# A nanobody against a Bradyrhizobium HEPN domain-containing protein

The target was a HEPN domain-containing protein from Bradyrhizobium.

Target sequence: MNNQVPLGILANQFWHEAVAYLRAADTLIRDASAMDTIPPTYFMMSHSLELMLKAYLLSRDVPYLEVFGLQHHILKAYEKAKSLGLVVDVEHAEAMTERLSDFHKVHLFRYPVVSKEDGSLLLRGTLVRPTEVLQIIEAIGTKISSSVMFARLNAARHGDFPTETWHMGMPAGEDADASE

Starting nanobody, numbered sequentially along the chain: QVQLQESGGGLVQAGGSLRLSCAASGRTLLIYVMGWFRQAPGKEREFVATIRTIDGSTYYTDSVKGRFTISRDNAKNTVYLQMNSLKPDDTAVYYCAATRKSDVRTTNEDEYDYWGQGTQVTVSS

Structure prediction before any mutation:
């Protein structure tokens, strides 16, 4: 199945899914009553970061099985992406990535964590505010997007999956990137 | 917080060209659709064009298709509107806007979360 899909097409699929999780997190952040949605919000943001880093790796022709073998290790994906040319000059990006990677690996955002002392649910008050995390992940995404878009367009030009999105979702001649 | 600032407006002769810029600050707005609206004197504000930041897909009102091109520079966090073959009917205040809706066909101004102050474009005959 996936061994017949150009990596640029697969990268684009991972990219769109990553953005979908980030949009879901943004929606939850906007819900002002939402203290009880903090864990799922962090799960969506962490998963978004995992997926967009994997999209970058696929856009740089890392084989799918190698990307799959990273499992949920966000920091390993981040370090691999940097070794392949990703420049992340976003303030706090590395520290935030390390922290999310630590929590993501232990499924902190997927399962309740209870106090051994009284069985109550533990609050994760040491986490950075969700709005700040979301904005950092958005900024990391802008460093990734061009590589994914280029890989997607190369795959479409070779005729593997022709679509109306060959030039950033437009037919040729209406190319939106011509102004740069 | 999030601010949108338009620039590039001015006076141009019919048939001429002009490029508007919209710089976003405070947030990169990666998950947003960015758009241009315009308001001619005595008329309601109307949709011109949109671009979806994540994949660059675009949508245009019929009267500008083939003449106007919307684009985005991710590194500069800036959206552009290249206006060619300008007509006197294009005279308006042009506004940059951003919506959290994911559909480039989001043409209703009430769905837009952030707005710029506008820039005047005047096309002389």
């Amino acid at each position: 199945m996936n061994n017949q899909v150009p990596l640029g097409i697969l990268a684009n699929q991972f990219w769109h899914e990553a953005v979908a999780y980030l949009r879901a997190a943004d929606t939850l952040i906007r819900d002002a009553s939402a203290m009880d949605t903090i864990p799922p919000t962090y799960f969506m943001m962490s998963h978004s970061l995992e997926l967009m880093l994997k999209a970058y790796l696929l856009s740089r022709d890392v084989p799918y099985l190698e990307v799959f073998g990273l499992q949920h290790h966000i920091l390993k994906a981040y370090e691999k992406a940097k070794s392949l040319g990703l420049v992340v000059d976003v303030e706090h990006a590395e520290a935030m990535t390390e922290r999310l990677s630590d929590f993501h690996k232990v499924h902190l955002f997927r399962y309740p964590v209870v106090s051994k002392e009284d069985g109550s649910l533990l609050l994760r008050g040491t986490l950075v505010r969700p709005t700040e995390v979301l904005q950092i992940i958005e900024a990391i995404g802008t460093k990734i997007s061009s590589s994914v878009m280029f890989a997607r367009l190369n795959a479409a030009r070779h005729g593997d999956f022709p679509t109306e999105t060959w030039h950033m979702g437009m037919p040729a001649g209406e190319d939106a990137d011509a102004s740069e | 917080q999030v601010q949108l600032q338009e620039s590039g407006g001015g006076l141009v002769q019919a048939g001429g060209s002009l490029r508007l810029s919209c710089a976003a600050s405070g947030r990169t707005l990666l998950i947003y659709v960015m758009g241009w609206f315009r308001q001619a004197p005595g008329k309601e504000r109307e949709f011109v064009a949109t671009i979806r930041t994540i994949d660059g897909s675009t949508y245009y009102t019929d009267s500008v298709k083939g003449r106007f091109t919307i684009s985005r520079d991710n590194a500069k966090n800036t959206v552009y509107l290249q206006m060619n073959s300008l007509k006197p009917d294009d005279t308006a205040v042009y506004y940059c806007a951003a919506t959290r809706k994911s559909d480039v066909r989001t043409t209703n101004e009430d769905e837009y979360d952030y707005w710029g102050q506008g820039t005047q474009v005047t096309v002389s005959s």

All structures and all gains or losses in binding described here came from computation, and none was checked by experiment.

## CDR2 at target H16

The D55E mutant scored far below the starting design. Binder D55, in CDR2, had rested against target H16, whereas with glutamate the nanobody could not be placed reliably on the target. The mutation kept the negative charge and added only a methylene, and the contacts did not explain so large an effect.

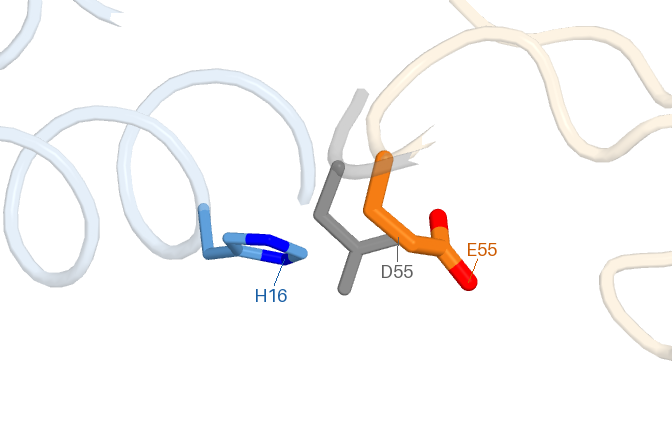
D55E beside target H16, with the old side chain in gray, the new one in orange and the target's residues in blue. Only one of the repeated predictions is pictured each time, with dashes for its possible hydrogen bonds; the description keeps to bonds found in a majority of the models.

## CDR1 against the target helices

Predicted binding was much weaker with L30R than with the starting design, which remained the incumbent. Binder L30, in CDR1, had nestled among target W15, E138, G141 and T142, with its backbone hydrogen-bonded to E138. The arginine mutant had no dependable binding mode. A site lined by an indole ring and a glycine probably suited a compact hydrophobic group better than a long, charged one, even with a glutamate nearby.

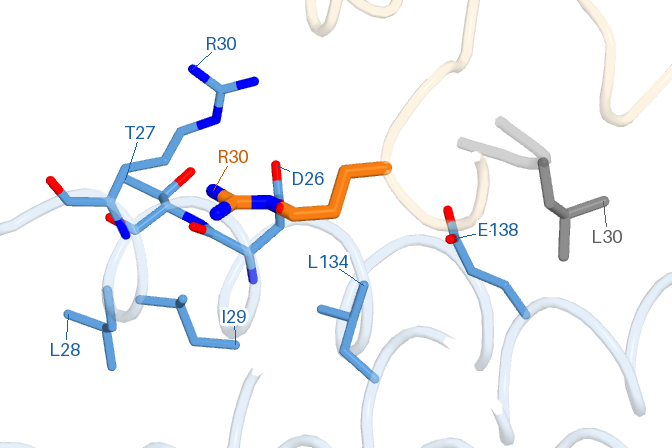
L30R laid onto the earlier design's pose, with target residues including D26, R30, L134 and E138.

Together, the CDR1 mutations L30Y, I31R and Y32F were predicted to impair binding severely. Besides replacing the leucine, they removed binder I31, which had lain against target L22, R23 and D26 and made a backbone hydrogen bond to R23. Binder Y32 had made no lasting contact. No convincing complex emerged. A bulky ring at 30 or a positive charge near target R23 could have been responsible, but the mutations could not be judged separately.

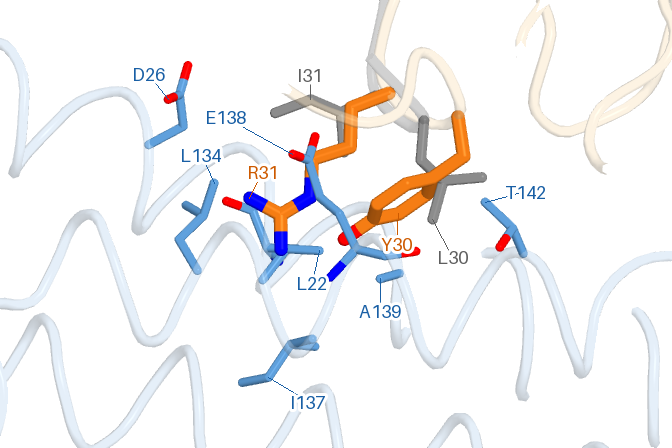
I31R and L30Y overlaid on the earlier design's pose, with target residues including L22, D26, E138 and T142.

## The edge of CDR2

T58K scored about level with the incumbent and was not carried forward. Binder T58 had no persistent partner on the target. The lysine just grazed D177, near the target's C-terminus, and the nanobody moved somewhat. Such a glancing approach between opposite charges, probably exposed to water, would be expected to contribute little.

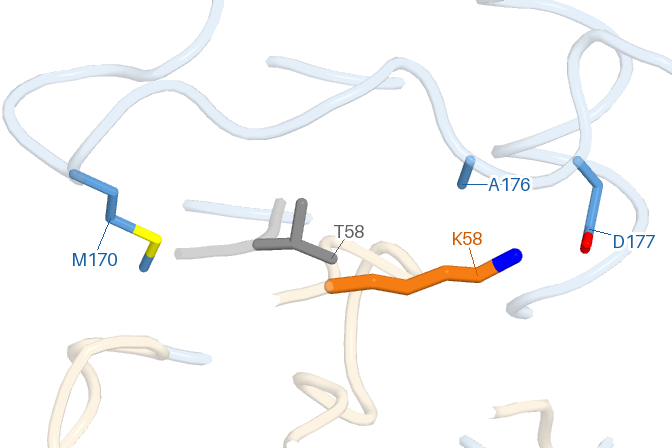
T58K with target M170, A176 and D177.

## The flanks of the CDR1 contact

With Y32P, predicted binding was far weaker. Although binder Y32 had no stable contact with the target, the proline mutant gave no trustworthy pose. Proline restricts the backbone and lacks an amide hydrogen, so the mutation may have distorted the loop that presented binder L30 and I31, or deprived it of support from the aromatic ring.

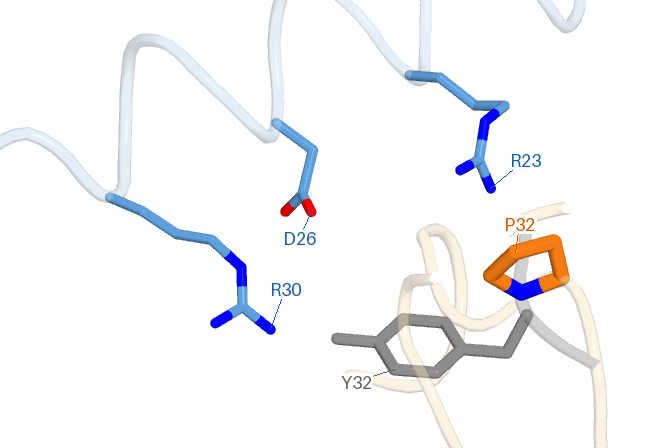
Y32P superimposed on the earlier design's pose, with target R23, D26 and R30.

L29S also fell far below the incumbent. Binder L29 had only brushed target E138, yet with serine the position of the nanobody became uncertain. So marginal a contact could hardly account for this. A leucine here often faces the nanobody's own core, and a small polar replacement may have left CDR1 poorly anchored.

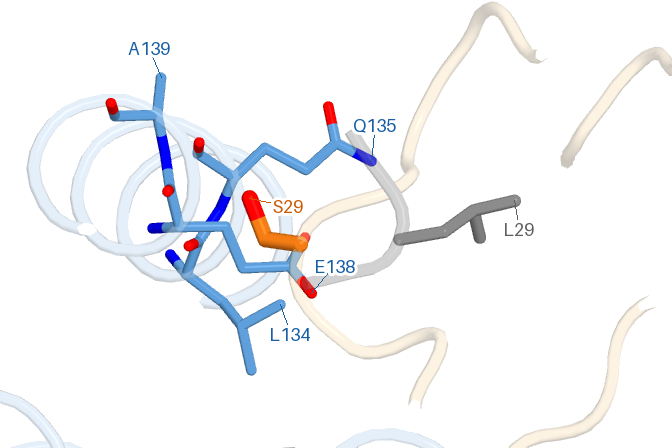
L29S laid onto the earlier design's pose, with target L134, Q135, E138 and A139.

## CDR2 and CDR3 along the W15 to R30 face

The combination of I54W, D55E and R100P was predicted to improve binding greatly, and this mutant became the incumbent. In CDR2, binder I54 had contacted target H16 and V19. With the nanobody somewhat repositioned, W54 lay against V19 and R23 and kept the backbone hydrogen bond to target W15. An indole is broad enough to cover a valine and the flank of an arginine together. Binder E55 met target H16, as the aspartate had.

In CDR3, binder R100 had held its positive charge near that of target R30. P100 removed this likely repulsion while preserving the contact with R30 and a backbone hydrogen bond to target R23. Either the indole or the lost charge could have helped, but this mutant did not apportion the credit. D55E, so damaging alone, was evidently at least tolerable in this company.

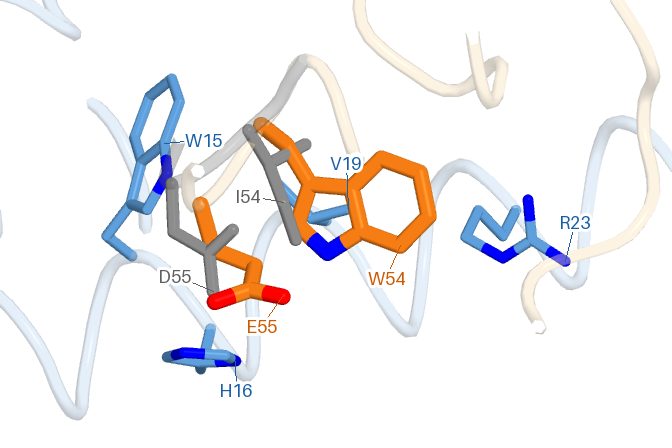
I54W and D55E with target W15, H16, V19 and R23.

## CDR1 and CDR3 around target D26, E138 and R23

R27M scored far below the new incumbent. Binder R27, in CDR1, had formed salt bridges with target D26 and E138 and had lain along Q135 and E138. Methionine, long but uncharged, found no consistent partner. The disturbance spread along the loop: binder T28 left target A139 and T142 for E138, and binder L30 lost its backbone hydrogen bond to E138. The arginine's charge therefore seemed to hold CDR1 in register on this acidic patch.

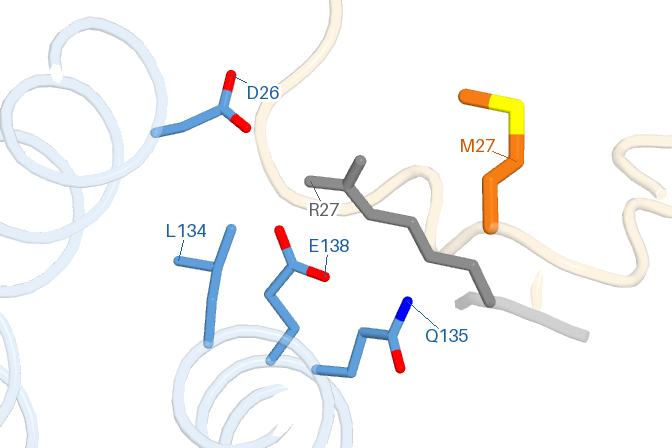
R27M with target D26, L134, Q135 and E138.

A mutant carrying R27L, Y32F and S102D had much weaker predicted binding. Like methionine, leucine at 27 lost hold of the target, and the nanobody shifted. Binder T28 again traded A139 and T142 for E138, this time with a hydrogen bond, and the backbone bond from binder L30 was lost. Binder Y32 had skimmed target D26, R30 and E138 in the incumbent, while F32 skimmed only D26 and R30.

In CDR3, D102 formed a salt bridge with target R23, which the serine had scarcely reached, but this did not rescue the mutant. The resemblance to R27M pointed to the missing arginine, although the other mutations may have contributed.

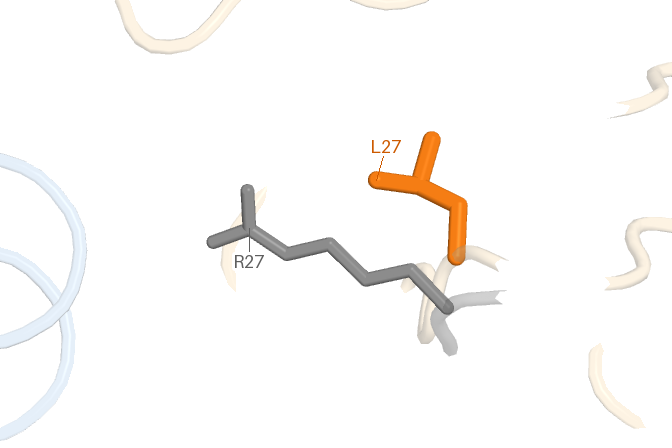
R27L with the old binder laid onto the new pose, where no target residue is near enough to be drawn.

Y32R was predicted to impair binding sharply. In place of the tyrosine's light contacts with target D26, R30 and E138, the arginine pressed against target R23, bringing positive charges together, and the nanobody adopted a different pose. Repulsion was a plausible contributor. Since proline had also fared badly here, loss of the aromatic ring may have mattered as well.

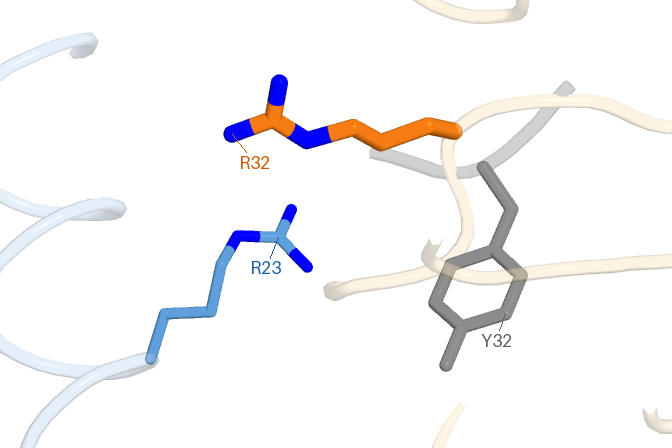
Y32R beside target R23, with the old binder laid onto the new pose.

## CDR1 and CDR2 around target W15

Combining T28V, L30Y and I31Q put the design far below the incumbent. Binder T28 had sat against target A139 and T142, and L30 beside W15 and G141. Binder I31 had covered target L22, R23 and D26, with backbone hydrogen bonds in this incumbent to R23 and E138. The mutant could not be positioned with any certainty. It removed a hydroxyl at 28, enlarged 30 and made 31 polar. L30Y was shared with the earlier CDR1 combination, which made it a suspect without isolating it.

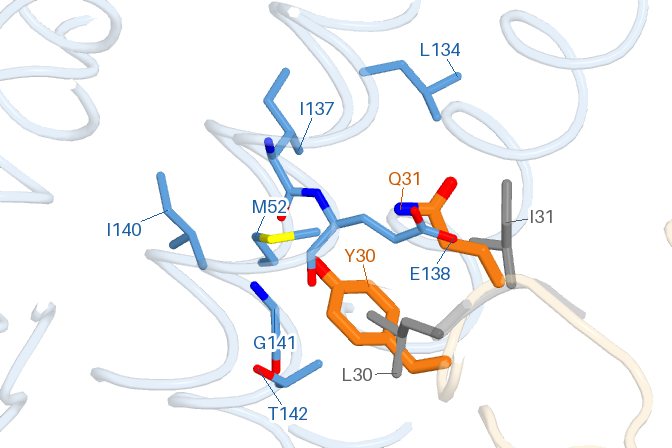
L30Y and I31Q overlaid on the earlier design's pose, with target residues including L134, I137, E138, G141 and T142.

Predicted binding was far weaker for L30V. Valine still met target W15, E138 and T142, but lost the leucine's contact with G141 and its backbone hydrogen bond to E138. Binder T28 and I31 came to lean on E138, and I31 lost its own backbone bond to that residue. A glycine leaves a hollow on a helix surface, and the shorter side chain apparently could not fill it.

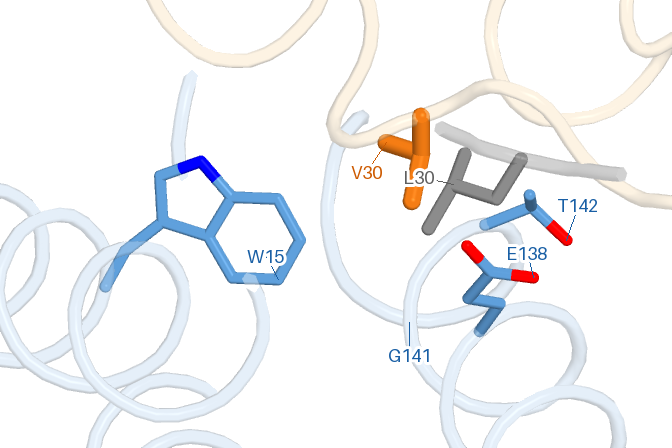
L30V with target W15, E138, G141 and T142.

W54G scored below the incumbent. Glycine kept the backbone hydrogen bond to target W15 but gave up the indole's contacts with V19 and R23, and the nanobody shifted. Binder E55 gained a salt bridge to target R23, although binder R52 brought its positive charge near the same residue, and binder P100 lost its backbone bond there. In CDR1, I31 gained contact with target E138, while R27 no longer lay along E138 and L30 left T142. The indole thus appeared to steady the interface well beyond its own contacts.

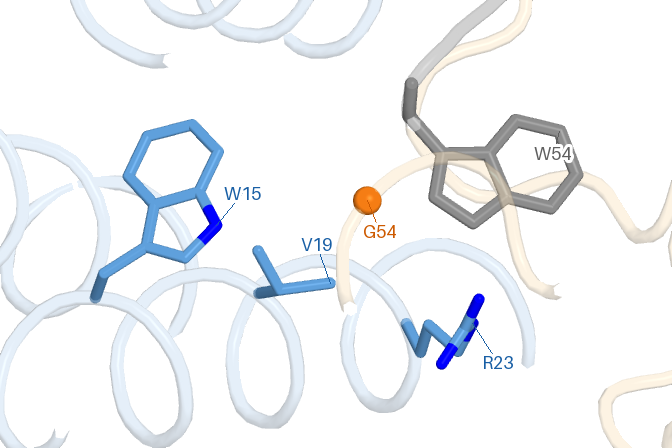
W54G with target W15, V19 and R23.

L30I was predicted to impair binding, though less severely than L30V. Isoleucine likewise retained target W15, E138 and T142 and missed G141. Binder L30 and I31 had both made backbone hydrogen bonds to E138, and these disappeared, leaving I31 simply resting against it. Isoleucine matches leucine in size, so shape was the likely issue: like valine, it branches close to the backbone, whereas leucine carries its fork farther out.

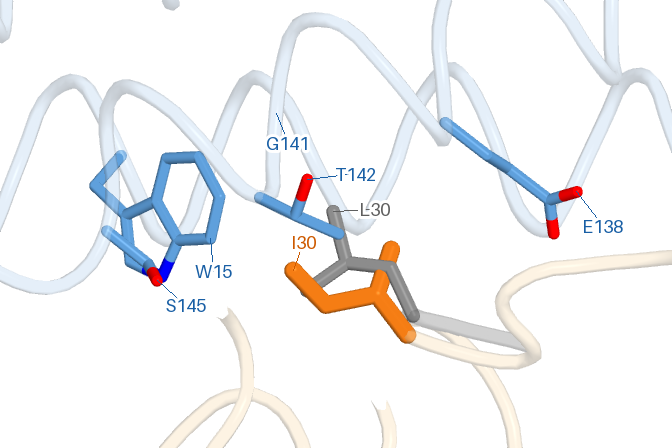
L30I with target W15, E138, G141, T142 and S145.

With W54N, predicted binding was much weaker. Asparagine preserved the backbone bond to target W15 and the contact with V19, but did not reach R23. That target arginine also lost its contact with binder I31 and its hydrogen bond to the P100 backbone, while gaining contact with binder S102. As with glycine, removing the indole seemed to unsettle the arrangement around R23. The contacts did not show why asparagine fared worse than glycine.

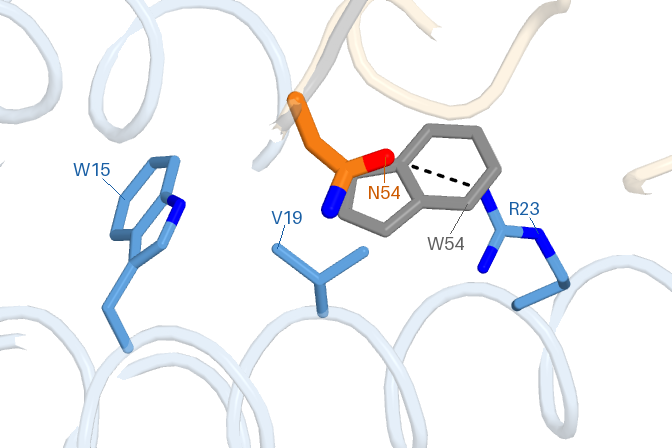
W54N with target W15, V19 and R23.

## CDR3 beside target R23

The S102Y mutant scored above the incumbent and replaced it. Both serine and tyrosine at this CDR3 position made only fleeting contact with target R23, so the contacts did not explain the gain. The ring may have stabilized CDR3 or sheltered the rim of the interface, but that remained conjecture.

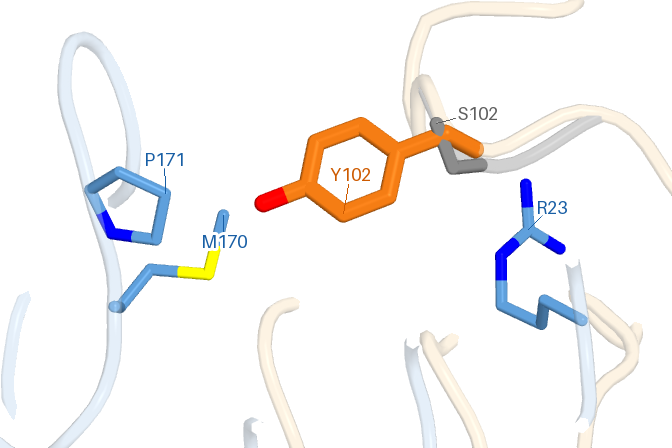
S102Y with target R23, M170 and P171, the old binder being laid onto the new pose.

## The complex as a whole

The best design carried I54W, D55E, R100P and S102Y. Its predicted binding was far stronger than that of the starting nanobody, and its interface was modelled with confidence.

Final sequence: QVQLQESGGGLVQAGGSLRLSCAASGRTLLIYVMGWFRQAPGKEREFVATIRTWEGSTYYTDSVKGRFTISRDNAKNTVYLQMNSLKPDDTAVYYCAATPKYDVRTTNEDEYDYWGQGTQVTVSS

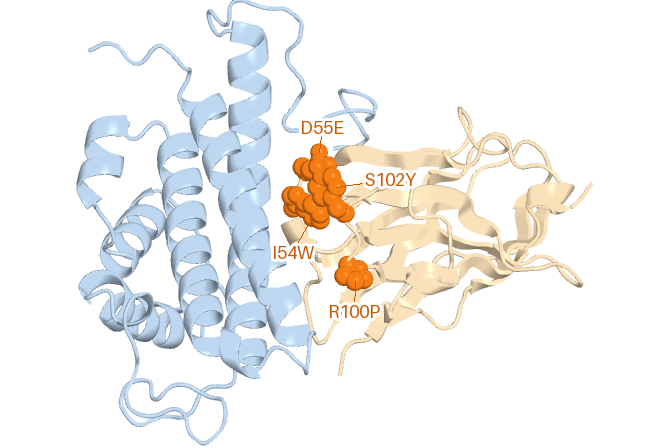
The whole final complex, with the target in pale blue, the binder in pale orange and the side chains that differ from the start as orange spheres.

## What this target wants from a binder

The predictions favored a CDR1 that bridged the helical stretches from target W15 to R30 and from L134 to S145. They called for arginine at binder 27 to pair with target D26 and E138, and specifically for leucine at 30 to fit beside W15 and G141. Binder T28, against target A139 and T142, and I31, against L22, R23 and D26, also carried the interface, though neither was mutated alone. Framework N74 supplied a hydrogen bond to target S145.

Around target V19 and R23, the predictions preferred a large aromatic side chain at binder 54, with tryptophan ahead of glycine and asparagine. Tyrosine was favored over serine at 102. Binder P100 against target R30 and E55 against H16 belonged to the best design, but were supported only in combination with W54.

The changes to avoid, on these predictions, were removing the charge at binder 27, putting charged or beta-branched residues at 30, and placing small residues at 54. Positive charge near target R23 or R30 also looked unfavorable. Binder L29 and Y32 were best retained despite their faint contacts, probably because they supported the shape of CDR1.